The target is a gammaproteobacterial RNA 2',3'-cyclic phosphodiesterase.

Target sequence: MPAEGKRRLFFALWPDDAVRQQLAAVSRQLCRQPVPAHNLHLTLRFLGMQDESARRCFCHAAAQVSACPFTLSLDRYGGWARKRIQWLGPSAPPAALGELVDRLNGALEACGTEAETRPFVPHVTLSRKAKNPVEDPLPEPLVWPVDSFVLAESVPSPDGVRYVVLERWAL

Starting binder: DEDEYDEDELIDGFYDMMDNFLQLFFDYIEDGDEELAELFYEFDNAAYNFFHYDDDGDDEEFERLVRLFRRIRRAIARQ

Structure prediction before any mutation:
């Protein structure tokens, strides 16, 4: 049973109900085919298919991460037209977000994860079906106070995939 | 026919496989096919790397995704 017990995991910033409602409103206004509101998030680190031993290691590593809370100002639309992605992101990401990602990735190396060499591009995907994505400032920045991060799992859903929070760590 | 593949159709296929990844993985890996499981792991990582970074300089990753996608489809079709 090689696949038994494997979960598809990632670390993320997870919006609360108020922020999620604002994100969903922006996505519905901008996108014809937005991602489901319950899936909106900002990925910190993708881990892929992992067994239970790895999950426990990741949780232990995450508990050791020391970082400060911050406010994320999502103030611009971005897009990757080839990939049909419309996203929302910060034009000036807080330094604390980069520090969180660096410390998380560093801590995860003890669990056998490969070093991340690509620049982190913080974004919330709004649609995966945007053939002509918009790249403009938002009229009103969306303010997201961040005081935790999560480990999430992808699970099957009638609409493809649904994300479920497994664990949370306070900043 | 092997004219040219339509990149948009391939992107659609990648998204379809990503949306159904867990169902496909568990449906086809249950018999202990370690080579197919490795293709799924590689696809999952390659798809993430392609779809979550800037468009610049990603032709190699796209090409890798196309090869993995086609290998997975062929393996599934033998079922």
């Amino acid at each position: 049973m090689p696949a038994e017990g494997k979960r598809r995991l990632f670390f993320a910033l997870w919006p609360d109900d108020a922020v999620r409602q604002q994100l969903a409103a922006v996505s519905r206004q901008l996108c014809r085919q937005p991602v489901p509101a319950h899936n909106l998030h900002l990925t910190l680190r993708f881990l892929g298919m992992q067994d239970e031993s790895a999950r426990r290691c990741f949780c232990h590593a995450a508990a050791q991460v020391s970082a400060c809370p911050f406010t994320l100002s999502l103030d611009r639309y971005g897009g990757w037209a080839r990939k049909r992605i419309q996203w929302l992101g910060p034009s000036a990401p807080p330094a604390a977000l980069g520090e969180l990602v660096d410390r998380l990735n560093g801590a995860l190396e003890a669990c056998g994860t490969e070093a991340e060499t690509r620049p982190f591009v913080p974004h919330v995907t709004l649609s995966r079906k945007a053939k002509n994505p918009v790249e403009d400032p938002l009229p009103e920045p969306l303010v997201w106070p961040v005081d935790s991060f999560v480990l999430a799992e992808s699970v099957p859903s009638p609409d493809g995939v649904r994300y479920v929070v497994l664990e949370r760590w306070a900043l | 026919d092997e004219d040219e593949y339509d990149e948009d159709e391939l992107i659609d296929g990648f998204y379809d496989m990503m949306d159904n990844f867990l169902q496909l993985f568990f449906d086809y890996i249950e018999d202990g096919d370690e080579e197919l499981a490795e293709l799924f792991y590689e696809f999952d990582n390659a798809a993430y790397n392609f779809f979550h970074y800037d468009d610049d300089g990603d032709d190699e990753e796209f090409e890798r995704l196309v090869r993995l996608f086609r290998r997975i489809r062929r393996a599934i079709a033998r079922q």

Each effect below rests on how a model judged the interface, so structures and outcomes alike are computed, not measured.

The first mutant, Glu7→Tyr/Ile11→Glu/Tyr15→Phe, was predicted to bind much more weakly than the starting design, which remained the template. Tyr7 gave up the salt bridge to target Arg82, and Phe15 lacked the hydroxyl for a hydrogen bond to the backbone of target Lys83. Glu11 did pair with target Arg84, but the binder's Asp8 lost its hold on that arginine. Any of these changes in the first helix could have contributed.

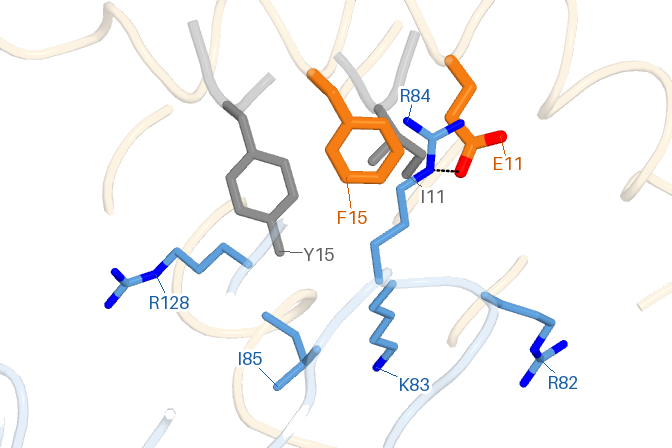
Tyr15→Phe and Ile11→Glu near target Arg82, Lys83, Arg84 and Arg128, with old side chains gray, new ones orange and target residues blue. These views use one predicted model apiece and draw its polar contacts as dashes; only those that persist from model to model count as bonds in the text.

With Asn45→Phe, the design was expected to be a stronger binder, and it became the template. The asparagine, in the second helix, had only grazed target Phe46, whereas the ring lay against Phe46, Leu47 and Gly48. A large nonpolar side chain probably covered this stretch of strand better than a short amide could.

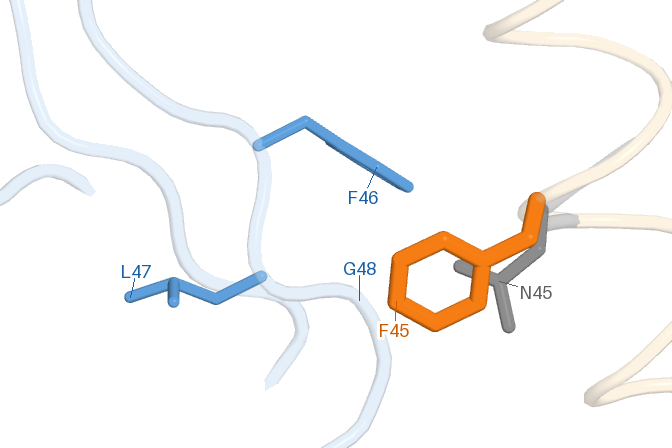
Asn45→Phe beside target Phe46, Leu47 and Gly48.

Tyr15→Lys/Tyr41→Leu/Asn49→Asp was less likely to bind than the template, by the model, and was dropped. Lys15 still hydrogen-bonded to the target backbone but brought a positive charge close to target Arg84. Leu41 kept contact with target Met49 while losing Lys6, and Asp49 no longer made the backbone hydrogen bond with target Arg118. Repulsion is a plausible cause, though it could not be separated from the lost bonds.

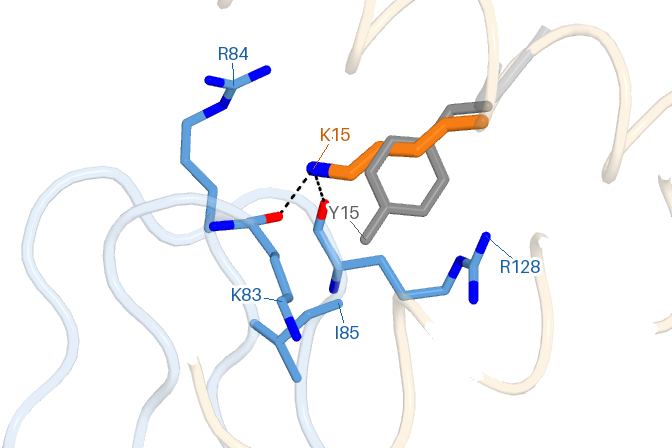
Tyr15→Lys near target Lys83, Arg84 and Arg128.

Asp12→Asn/Met18→Ile/Leu22→Arg gave a much weaker predicted binder and was not kept. Leu22 had nestled among target Arg8, Met49, Ser154, Val155 and Pro156. Arginine retained only Pro156 of these, adding a salt bridge to target Glu153. Asn12 reduced a salt bridge with target Arg84 to a hydrogen bond, and Ile18 merely brushed target Arg8. The new ion pairing apparently could not make up for the lost packing and charge.

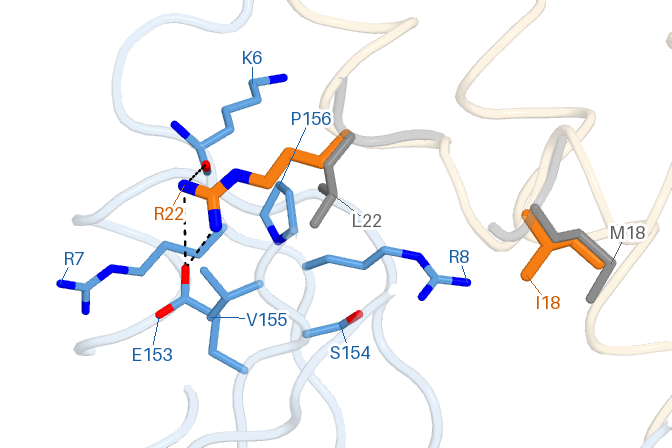
Leu22→Arg and Met18→Ile near target Arg8 and Glu153 through Pro156.

For Phe25→Gln/Asp44→Gln/Asp59→Pro, the model made binding far less likely, so the template stayed. Gln25 let go of target Met49, Gln44 touched Met49 in place of target Arg8 and Phe46, and Pro59 could not form a salt bridge with target Arg82. Proline may also have disturbed the third helix. The whole binder shifted on the target, so no single loss could be blamed.

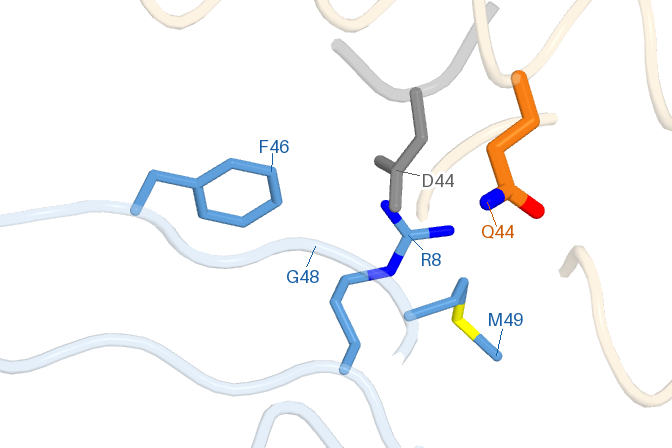
Asp44→Gln near target Arg8, Phe46 and Met49.

On its own, Tyr53→Val was predicted to bind more weakly and was set aside. Valine kept this loop position's backbone hydrogen bond with target Lys83 and its packing against target Arg118. Nearby, however, the binder's Asp55 and Asp58 lost their salt bridges to Lys83, and its Asn49 lost the bond to Arg118. The tyrosine may have helped position those neighbors.

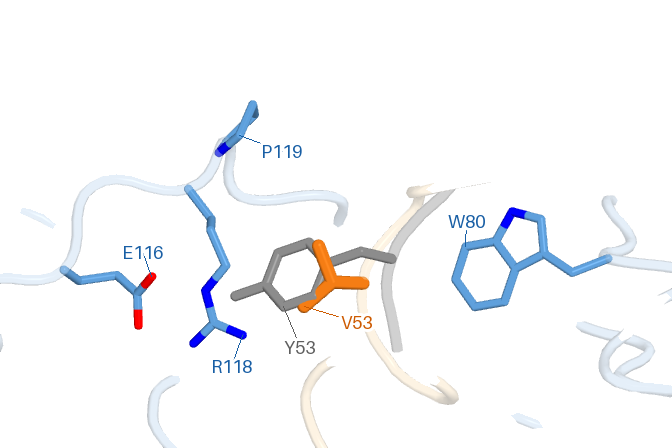
Tyr53→Val near target Trp80, Glu116, Arg118 and Pro119.

Tyr53→Lys was expected to be a weaker binder than the template too, and was discarded. The backbone bond with target Lys83 survived, but packing on target Arg118 gave way to an encounter between like charges. The binder's Asn49 again lost its hydrogen bond. Since neutral valine had also done worse, the missing tyrosine ring probably mattered beyond any repulsion.

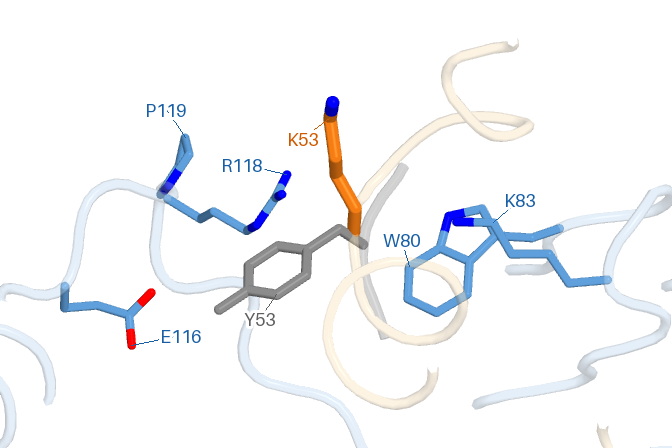
Tyr53→Lys near target Lys83, Glu116 and Arg118.

Phe25→Tyr/His52→Asn/Asp55→Gly was predicted to bind more tightly and took over as the template. Tyr25 rested on target Met49 as phenylalanine had, while Asn52 added a hydrogen bond to the existing contact with target His123. Gly55 surrendered a salt bridge to target Lys83, but the binder's Asp54 picked one up. The binder's Tyr53 also reached target Pro119, and its Asp56 made a backbone hydrogen bond with target Arg118. Glycine may have let the loop settle more closely, although none of the three mutations was tested alone.

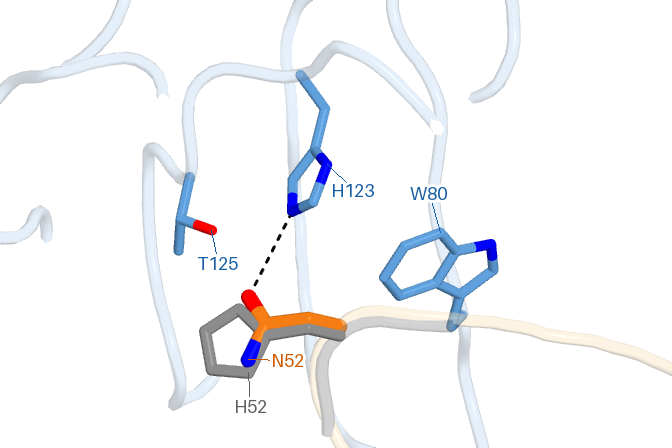
His52→Asn near target Trp80, His123 and Thr125.

Tyr48→Phe left the design about as likely to bind, by the model, and was not adopted. Both rings sat against target Thr43 and Phe46, suggesting that the hydroxyl added little.

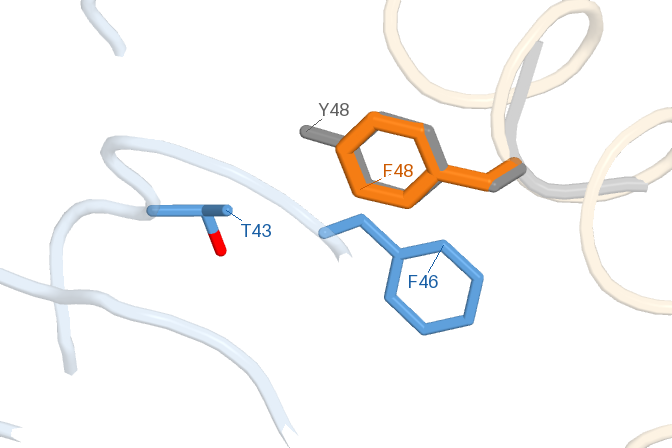
Tyr48→Phe beside target Thr43 and Phe46.

Phe50→Trp produced what was expected to be a much weaker binder, and the template was retained. Tryptophan made the same contacts, packing against target Arg82 and Lys83 and keeping the backbone bond with Lys83. Elsewhere a few contacts formed, while the binder's Ile11, Phe26 and Phe45 lost touch with target Arg84, Met49 and Gly48, respectively. The bulkier ring may have nudged the binder out of place, but the local contacts did not explain so large a drop.

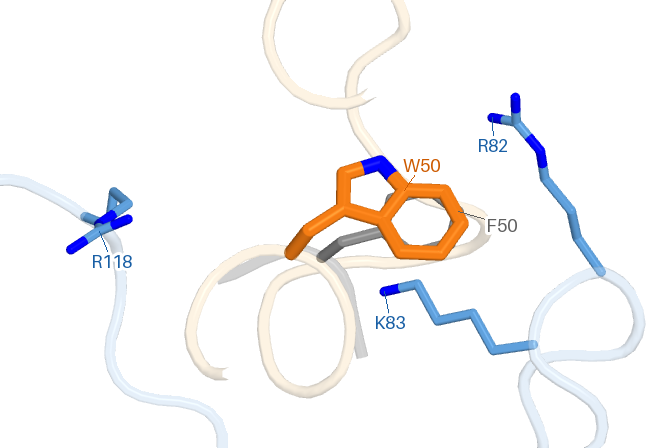
Phe50→Trp near target Arg82, Lys83 and Arg118.

Predicted binding was far weaker for Asp31→Lys/Asp44→Phe/Phe45→Val, which went no further. Position 31 had no lasting target contact in either form. Phe44 could lean on target Arg8 but could not pair with its charge, and Val45 lost the entire contact with target Phe46, Leu47 and Gly48. As in the earlier mutant lacking Asp44, the binder moved, hinting that this salt bridge helped anchor it.

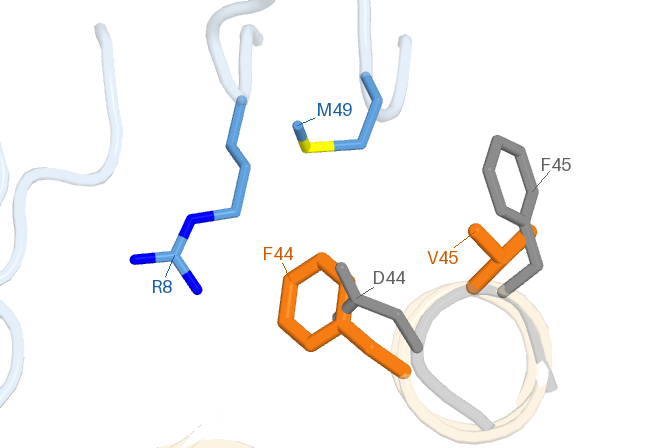
Asp44→Phe and Phe45→Val near target Arg8 and Met49, with the old binder laid onto the new pose.

By the model, Tyr48→Phe/Phe50→Trp/Asp54→Thr was much less likely to bind, and it was rejected. Phe48 and Trp50 preserved their positions' contacts, while Thr54 lost the packing on target Trp80 and the salt bridge to target Lys83. Given the single mutants, Trp50 was probably enough to explain the decline, leaving the cost of Thr54 unknown.

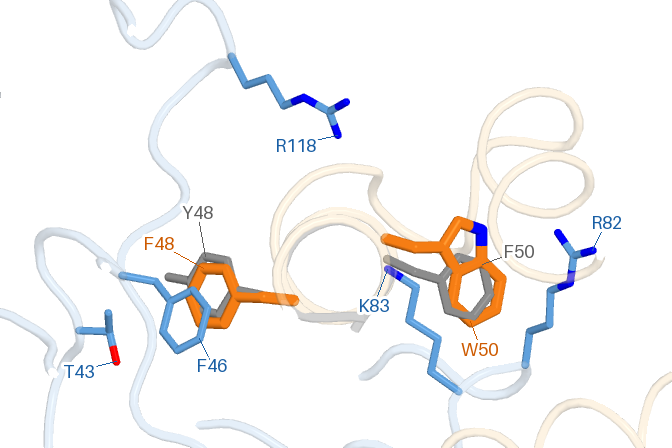
Phe50→Trp and Tyr48→Phe near target Thr43, Phe46, Arg82 and Lys83.

Gln23→Glu was predicted to bind about as tightly as the template, which stayed in place. Neither side chain made lasting contact with the target, so the added charge presumably had nothing to act on.

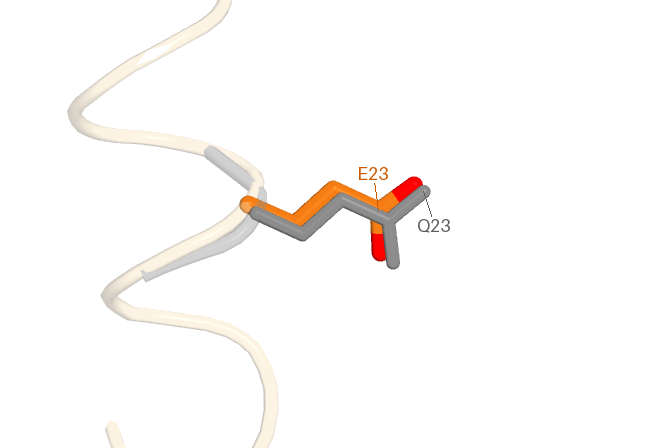
Gln23→Glu, with no target residue close enough to be drawn.

Phe26→Met/Ile29→Ala/Phe45→Leu yielded a weaker predicted binder and was not carried forward. Met26 and Ala29 both lost target Ala3, and Met26 also left target Met49. Leu45 reached target Phe46 but not Leu47 or Gly48, and the binder's Asn52 came away from target His123. Leucine likely covered too little of the strand, though it was not tested alone.

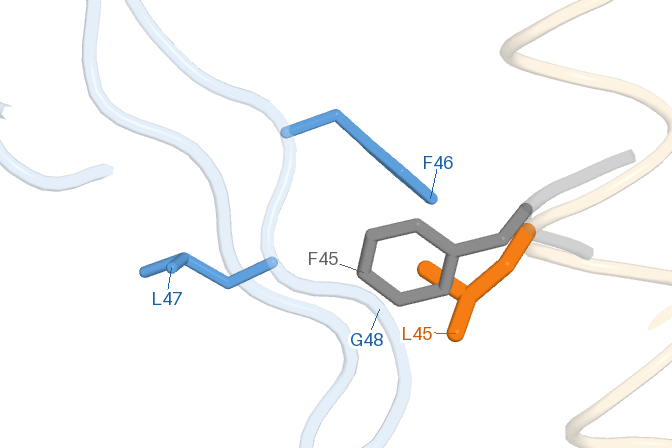
Phe45→Leu beside target Phe46, Leu47 and Gly48.

Phe26→Asn was expected to be neither a stronger nor a weaker binder, so the template stood. The packing on target Ala3 and Met49 disappeared, while the binder's Tyr41 regained a hydrogen bond to target Lys6. Either the ring contributed little or that bond compensated, which made position 26 a less likely cause of the previous mutant's decline.

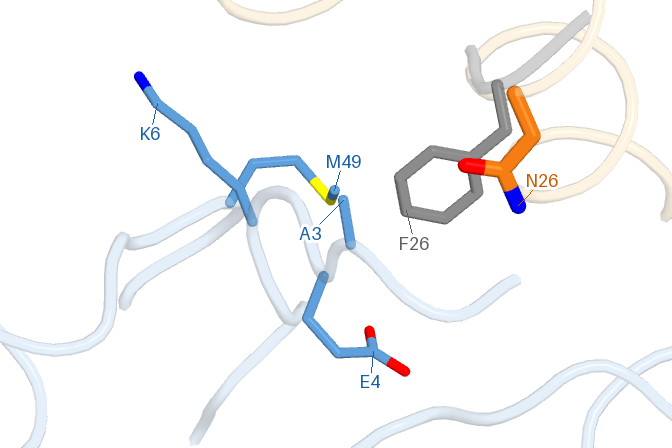
Phe26→Asn near target Ala3, Lys6 and Met49.

The best design overall carried Phe25→Tyr/Asn45→Phe/His52→Asn/Asp55→Gly. It was predicted to bind more tightly than the start, with a confidently modelled interface.

Final binder: DEDEYDEDELIDGFYDMMDNFLQLYFDYIEDGDEELAELFYEFDFAAYNFFNYDGDGDDEEFERLVRLFRRIRRAIARQ

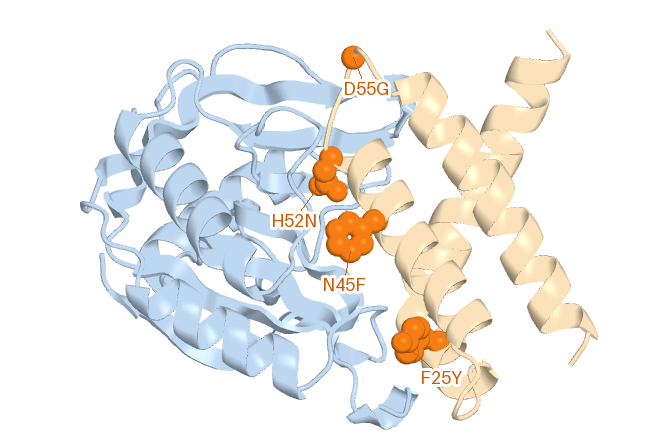
The final complex, with the target pale blue, the binder pale orange and the side chains that differ from the start as orange spheres.

For this target, the predictions favor a binder that combines well-fitted aromatic rings with acids facing the basic residues. Single mutants gave the firmest evidence: phenylalanine over asparagine at binder position 45, against target Phe46 through Gly48; phenylalanine over tryptophan at 50, against target Arg82 and Lys83; and tyrosine over valine or lysine at 53, against target Arg118. Either tyrosine or phenylalanine served at 48, and positions 23 and 26 tolerated the changes tried.

Less directly, the combined mutants support keeping the binder's Asp44 opposite target Arg8, Glu7 and Asp59 opposite Arg82, and Asp12 opposite Arg84. They also favor the binder's Tyr15 at the backbone of target Lys83, Leu22 in the patch around target Met49 and Pro156, and Tyr25, Asn52 and Gly55 as a set. The predictions argue against positive charges near target Arg84 or Arg118, extra bulk at binder position 50, smaller side chains at 45, and removing the acids that pair with the target's arginines.